Side-chain changes in a minibinder against a bacterial head-tail adaptor protein

The target is a bacterial head-tail adaptor protein.

Target sequence: MSNDPFGEVIFSYTRKQAIADGVLVDLSQFEVTRTEWRHHVACTDTVWGIIESAVQGHGKDYEGVLHDIFTMSRLAISASNTNTTHFKTIIGRKIYDLKMHCGPGDDATPVLTLMLPHED

Starting binder sequence: NSEPVAYTEEVNRRIRALFRAGDTGAAVELIRRVLANNDLSFQEIGRLVGIILRLVPPERRREPEVRALLRRLLFRGERAARREAR

The predicted pose of the binder on its target:
Amino acid sequence: MSNDPFGEVIFSYTRKQAIADGVLVDLSQFEVTRTEWRHHVACTDTVWGIIESAVQGHGKDYEGVLHDIFTMSRLAISASNTNTTHFKTIIGRKIYDLKMHCGPGDDATPVLTLMLPHED
Amino acid sequence: NSEPVAYTEEVNRRIRALFRAGDTGAAVELIRRVLANNDLSFQEIGRLVGIILRLVPPERRREPEVRALLRRLLFRGERAARREAR
Repeated sequence: MSNDPFGEVIFSYTRKQAIADGVLVDLSQFEVTRTEWRHHVACTDTVWGIIESAVQGHGKDYEGVLHDIFTMSRLAISASNTNTTHFKTIIGRKIYDLKMHCGPGDDATPVLTLMLPHED
Repeated sequence: NSEPVAYTEEVNRRIRALFRAGDTGAAVELIRRVLANNDLSFQEIGRLVGIILRLVPPERRREPEVRALLRRLLFRGERAARREAR
């Protein structure tokens, strides 16, 4: 029997907490994201590192890098009928395999998470 | 490189003791060995998350080894929830 009123046994690790911890990065903070997607969009910290490198290393801006990624994601999603869609895109000067996953957010409404293929 | 470890109450106590002693690296490694088991339940994953959120201060969760562990736990929890909901 736990001494904690709720017990320590079961914690749901929320999307909000993951963003607060830096595990996910809130992409909907950018106008391009809010313009191009109806749902909240985040990426993993690893994908964010790739985006940051392109901005710092190649004279790109965040809005342009995100737009290019989203364009390739939308093309792949339009050809797919699943909640997880894989696609290729150029970020900086390199080709990356990425995936976009649609799932329920903290309030059960659809949210999108951009991640590397093996981050499931 | 480490062999998987079954998630028992003894292992749970060891993980907590390592975090309380400030040996974050050893605690993270032991959790990684538990996560090498692909069949953890949503509840078991939630217990591991609970340990980290209670014993690792928010500012230390951004450290690379803890952040990577939390990322794995996030997606493993989503997978387990889907599996159990059918």

All structures and binding effects here are model predictions, and experiments might show something different.

1. Problem: What is the expected binding outcome of L70A, in helix 5 of the starting binder? Solution: Probably greatly diminished binding. L70 rests against target Y13 and V23, whereas the alanine variant has no reliable placement on the target. A methyl group is presumably too small to cover this hydrophobic patch. The starting design remains the current lead.

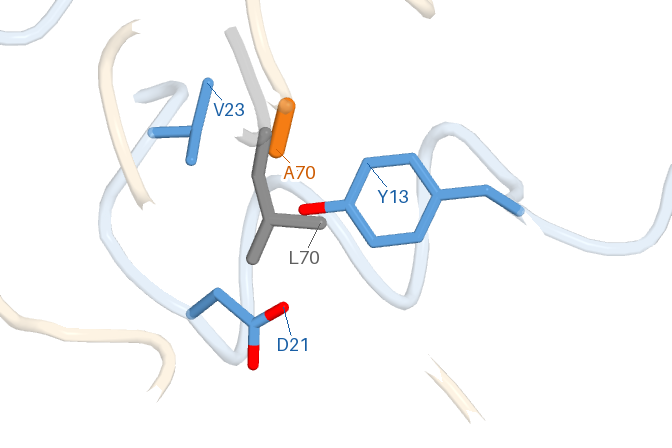
L70A beside target Y13, D21 and V23, with the old side chain gray, the new one orange and target residues blue. Each close-up shows one of several predicted models, with close polar atoms joined by dashes; the text counts only contacts that most of the models share.

2. Problem: Is predicted binding lower or higher after R67A, also in helix 5? Solution: Much lower. R67 lies across target G22 and V23 and forms a salt bridge with D45. Alanine has neither the reach nor the charge for this, which may be why no convincing complex emerges.

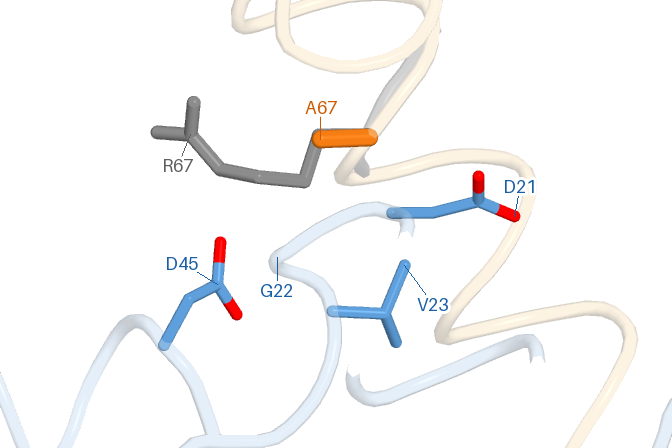
R67A with target G22, V23 and D45, the two designs overlaid.

3. Problem: True or false: relative to the current lead, E9P in helix 1 is predicted to favor binding. Solution: True. E9 has no lasting partner, but proline settles against target P5 and F6, its nonpolar ring plausibly suiting theirs. Elsewhere, binder Y7 gains contact with target F6, and binder L74 with target A18. E9P is carried forward.

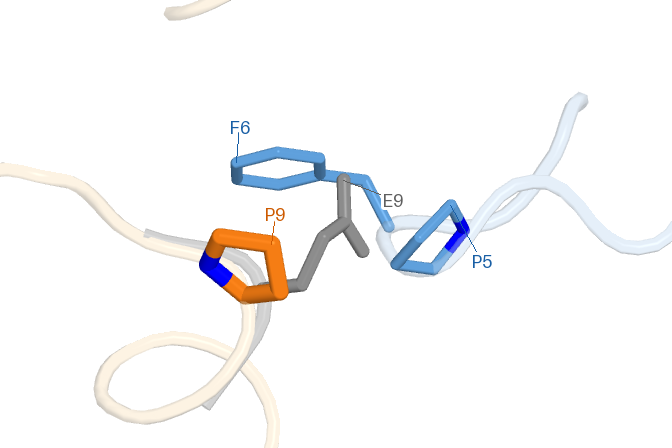
E9P beside target P5 and F6.

4. Problem: What is the expected binding outcome of Y7M, in the loop before helix 1? Solution: Probably diminished binding. Y7 leans on target F6, which methionine only grazes, suggesting that an aromatic ring fits better. Binder L74 also loses target A18, although binder E78 gains a hydrogen bond to target H101.

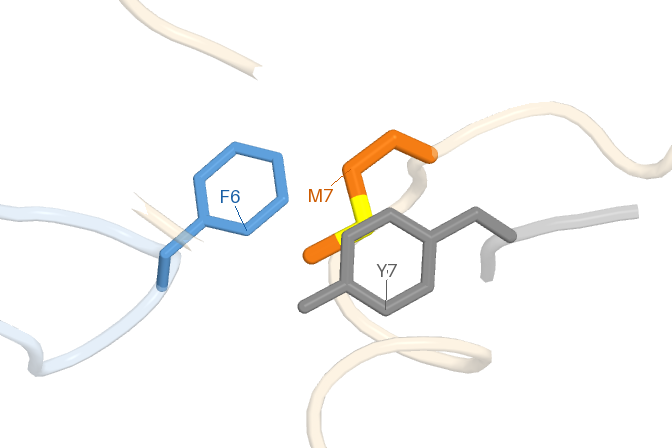
Y7M beside target F6.

5. Problem: Is modelled binding lower or higher after F75Y in helix 5? Solution: Much lower. F75 nestles among target T44, T113, M115, E119 and D120, while the tyrosine variant cannot be placed with confidence. The only addition is a hydroxyl, so the site may lack room for it or a hydrogen-bond partner to offset its burial.

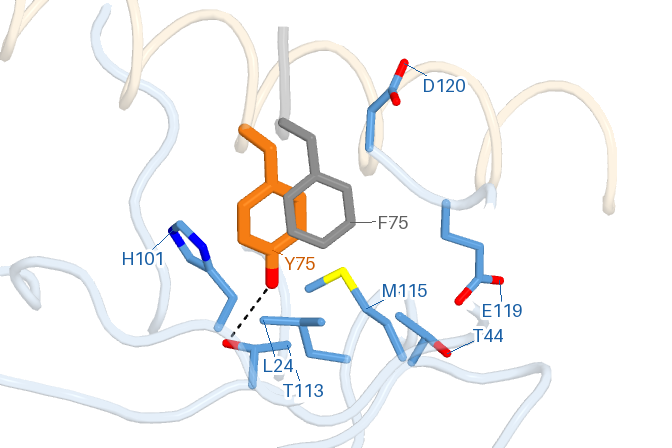
F75Y among target T44, T113, M115, E119 and D120.

6. Problem: True or false: R62N in helix 4 is predicted to favor binding. Solution: False; it is predicted to disfavor binding strongly. R62 donates a hydrogen bond to the backbone of target A20 and lies against D21. Asparagine is probably too short to do the same. The binder sits differently, with N62 hydrogen-bonded to target S78.

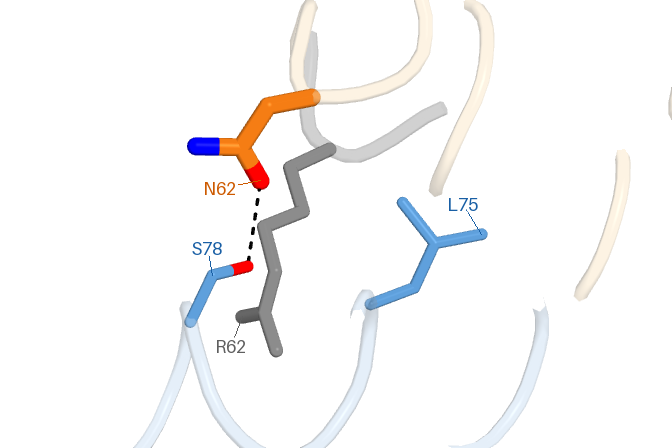
R62N with target L75 and S78, the two designs overlaid.

7. Problem: What is the expected binding outcome of V49M in helix 3? Solution: Probably greatly diminished binding. V49 touches target F11 and Y13, and methionine keeps only Y13. The longer chain may disturb the wider fit: binder L74 and F75 lose target A18 and T44, respectively, while binder R71 and E78 add contacts with target E119 and H101.

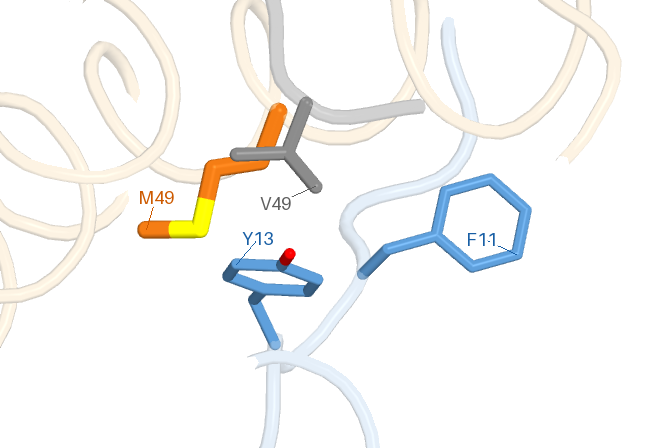
V49M beside target F11 and Y13.

8. Problem: Is predicted binding lower or higher after R62I in helix 4? Solution: Lower. An isoleucine side chain cannot replace arginine's hydrogen bond to target A20, and the contact with target D21 disappears too. The binder adopts another orientation, in which I62 merely brushes target L75.

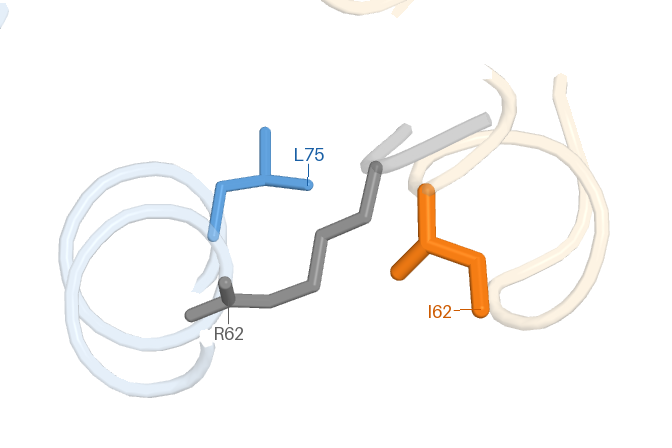
R62I with target L75, the two designs overlaid.

9. Problem: True or false: R61K in helix 4 is expected to favor binding. Solution: False; predicted binding falls sharply. R61 forms a salt bridge with target D21, whereas lysine meets target T71 in a rearranged complex. Positive charge alone seems insufficient, perhaps because the site needs arginine's longer reach and forked hydrogen-bonding group.

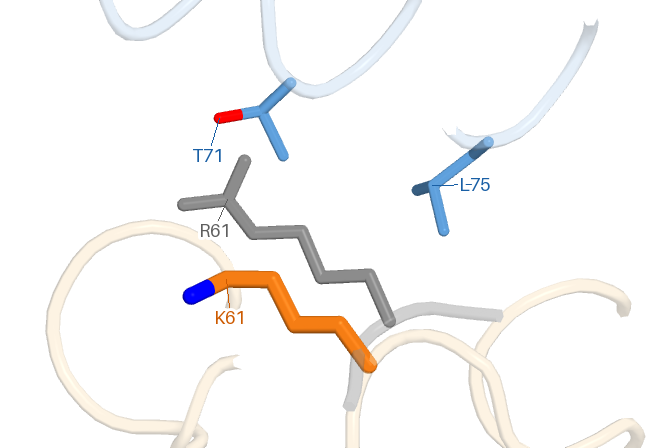
R61K with target T71 and L75, the two designs overlaid.

10. Problem: What is the expected binding outcome of R62H in helix 4? Solution: Probably greatly diminished binding. Histidine rests on target L75 instead of A20 and D21. Binder R61 also stops packing against target D21, and binder R67 against target G22 and V23, suggesting that R62 helps keep its neighbors seated.

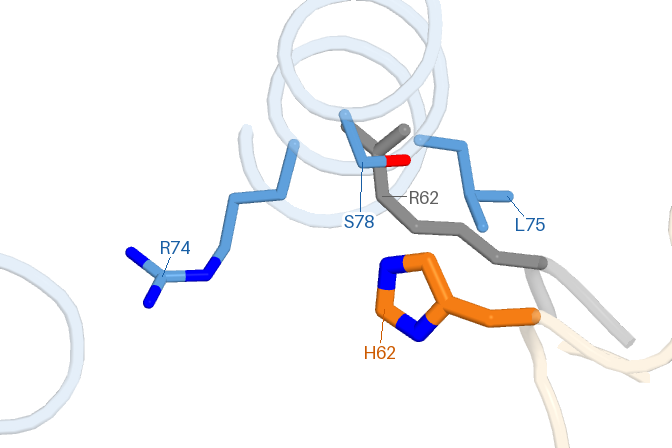
R62H with target R74, L75 and S78, the two designs overlaid.

11. Problem: Is predicted binding lower or higher after L53R in helix 3? Solution: Higher. Leucine contacts target F11 and Y13. Arginine keeps Y13, reaches Q17 and adds a salt bridge with D21. That apparently outweighs two losses at target F11: a backbone hydrogen bond with binder G46 and packing with binder V49. The current lead becomes E9P+L53R.

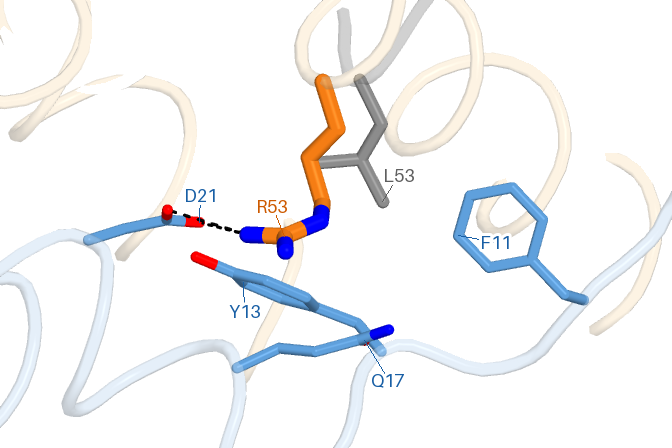
L53R among target F11, Y13, Q17 and D21.

12. Problem: True or false: relative to the current lead, R53V is predicted to favor binding. Solution: False; it is predicted to disfavor it. Valine touches target F11, and binder G46 and V49 regain their contacts there. However, arginine's links to target Y13, Q17 and D21 vanish, along with some packing elsewhere. Reaching D21 appears more valuable than covering F11.

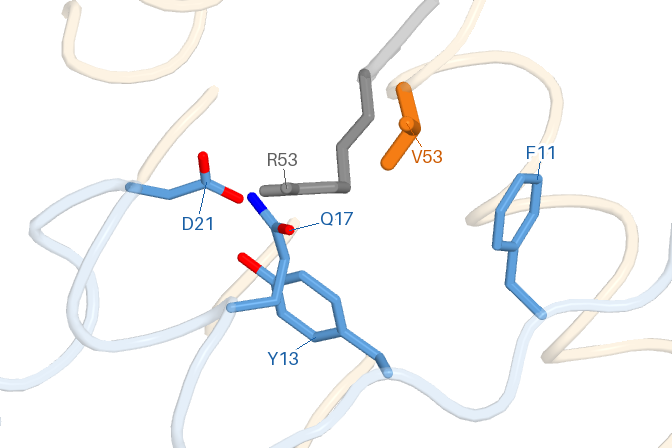
R53V among target F11, Y13, Q17 and D21.

13. Problem: What is the expected binding outcome of R62H, now that the binder carries R53? Solution: Probably diminished binding. Histidine loses the hydrogen bond to target A20 and scarcely reaches D21, while binder R47 loses target I10. The extra salt bridge from R53 does not seem to make R62 dispensable.

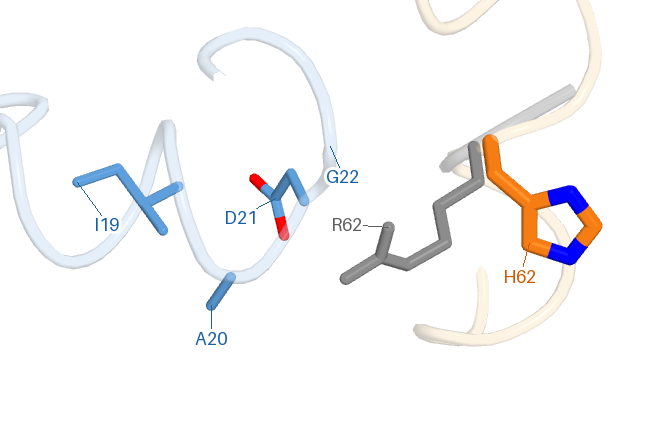
R62H beside target A20 and D21.

14. Problem: Is computed binding lower or higher after V49N in helix 3? Solution: Much lower. Valine now touches only target Y13, while asparagine touches F11 as well. Elsewhere the binder gains contacts at target F11 and H101 and loses some at I10, S12 and Q17. This mixed picture does not explain so large a drop, though burying a polar amide against aromatic rings may be costly.

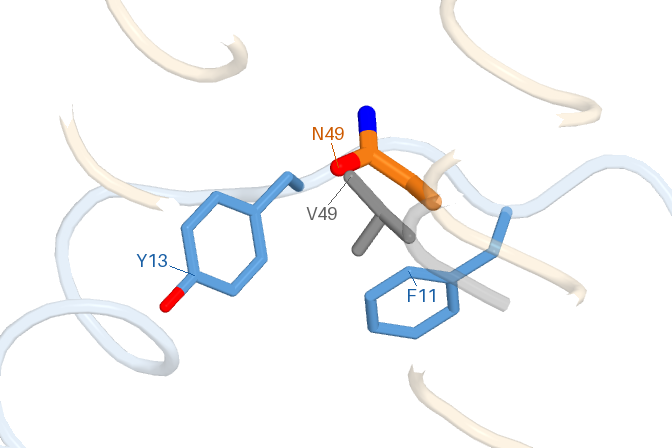
V49N beside target F11 and Y13.

15. Problem: True or false: R71N in helix 5 is predicted to favor binding. Solution: False; it is expected to weaken binding greatly. R71 lies on target V23 and T44 and forms salt bridges with D45 and E119. Asparagine keeps V23 and hydrogen-bonds to the E119 backbone, while surrounding contacts reshuffle. Losing the charge pairs is the likeliest cause.

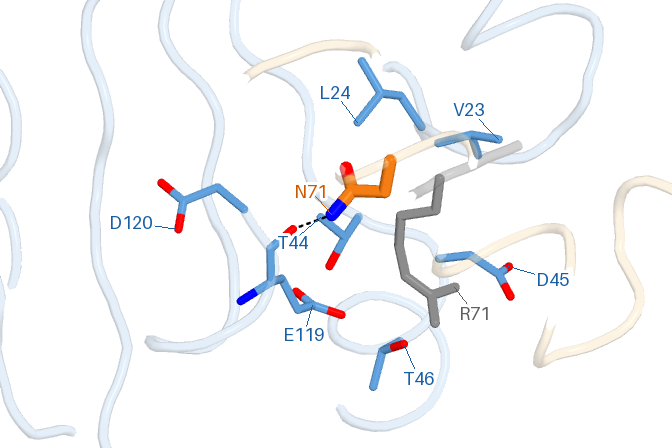
R71N among target V23, T44, D45 and E119.

16. Problem: What is the expected binding outcome of R16N in helix 1? Solution: Probably unchanged binding. R16 hydrogen-bonds to the backbone of target F6 and forms a salt bridge with E8, while asparagine makes no persistent contact. These links to a target loop may gain little over interactions with water. The current lead keeps R16.

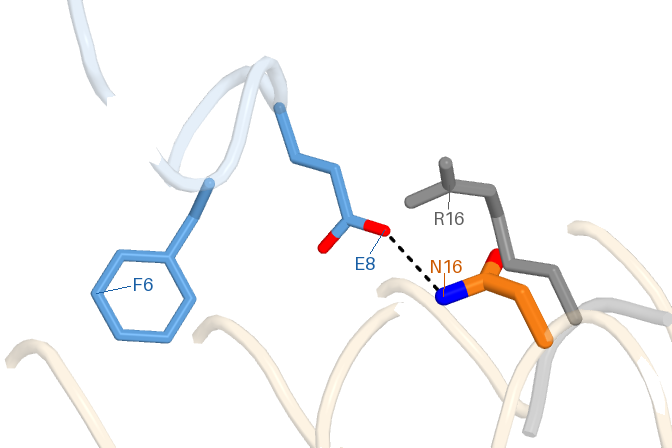
R16N beside target F6 and E8.

17. Problem: Is predicted binding lower or higher after R47W in helix 3? Solution: Lower. R47 pairs its charge with target D4 and lies along F6 and I10. Tryptophan touches target F6 and V9, but its broad ring apparently cannot make up for the lost salt bridge and I10 contact.

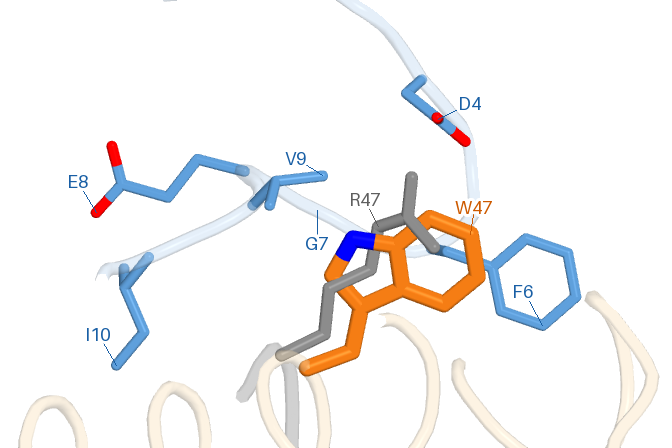
R47W among target D4, F6, V9 and I10.

18. Problem: True or false: L70R in helix 5 is expected to favor binding. Solution: False; modelled binding is far weaker. L70 now sits against target Y13, D21 and V23, and the arginine variant finds no dependable binding position. Despite the nearby acid, this result and L70A together suggest a need for a medium-sized hydrophobic side chain.

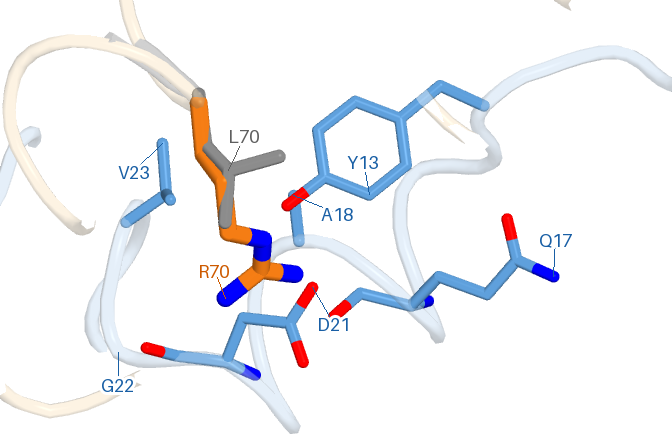
L70R with target Y13, D21 and V23, the two designs overlaid.

19. Problem: What is the expected binding outcome of L74F in helix 5? Solution: Probably improved binding. Phenylalanine keeps leucine's contacts with target Y13, A18 and L24 and extends to R15. The larger ring plausibly fills this site better, even though binder L70 loses target V23. L74F is carried forward.

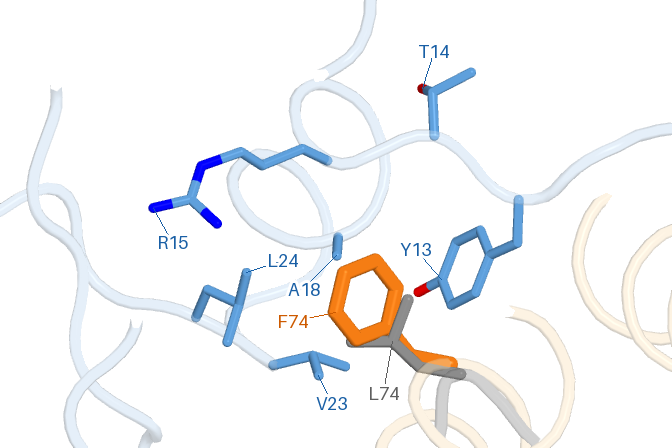
L74F among target Y13, R15, A18 and L24.

The best design overall is E9P+L53R+L74F, which has a confidently modelled interface and is predicted to bind far better than the starting design.

Final binder sequence: NSEPVAYTPEVNRRIRALFRAGDTGAAVELIRRVLANNDLSFQEIGRLVGIIRRLVPPERRREPEVRALLRRLFFRGERAARREAR

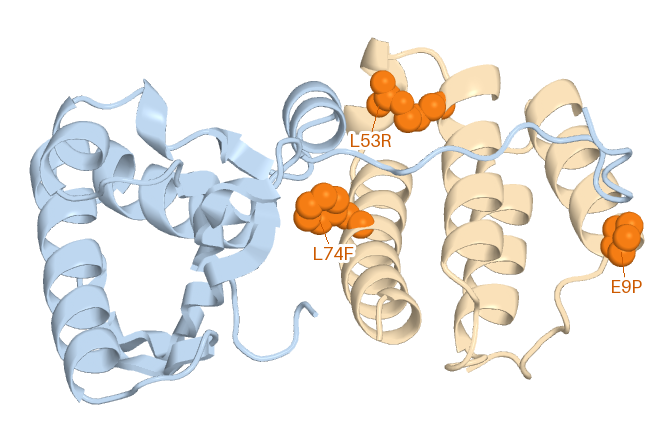
The final complex, with the target pale blue, the binder pale orange and the side chains that differ from the start as orange spheres.

For this target, the predictions favor a closely fitted hydrophobic center. Binder V49, L70 and F74 gather around target Y13, and binder F75 sits by target T44, T113 and M115. Position 49 prefers compact, nonpolar valine, position 70 leucine, and positions 74 and 75 phenylalanine. At the edge, binder P9 and an aromatic Y7 suit the target loop containing P5 and F6.

Around this center, the predictions favor arginines that reach the target's acids: binder R53, R61 and R62 at target D21 and the adjoining backbone, R67 and R71 at target D45, R71 also at target E119, and R47 at target D4. Not every salt bridge matters equally, since binder position 16 tolerates asparagine. The changes to avoid are shortening or neutralizing the other arginines (even lysine fares poorly at 61), placing a longer or polar side chain at 49, shrinking or charging 70, and adding a hydroxyl at 75.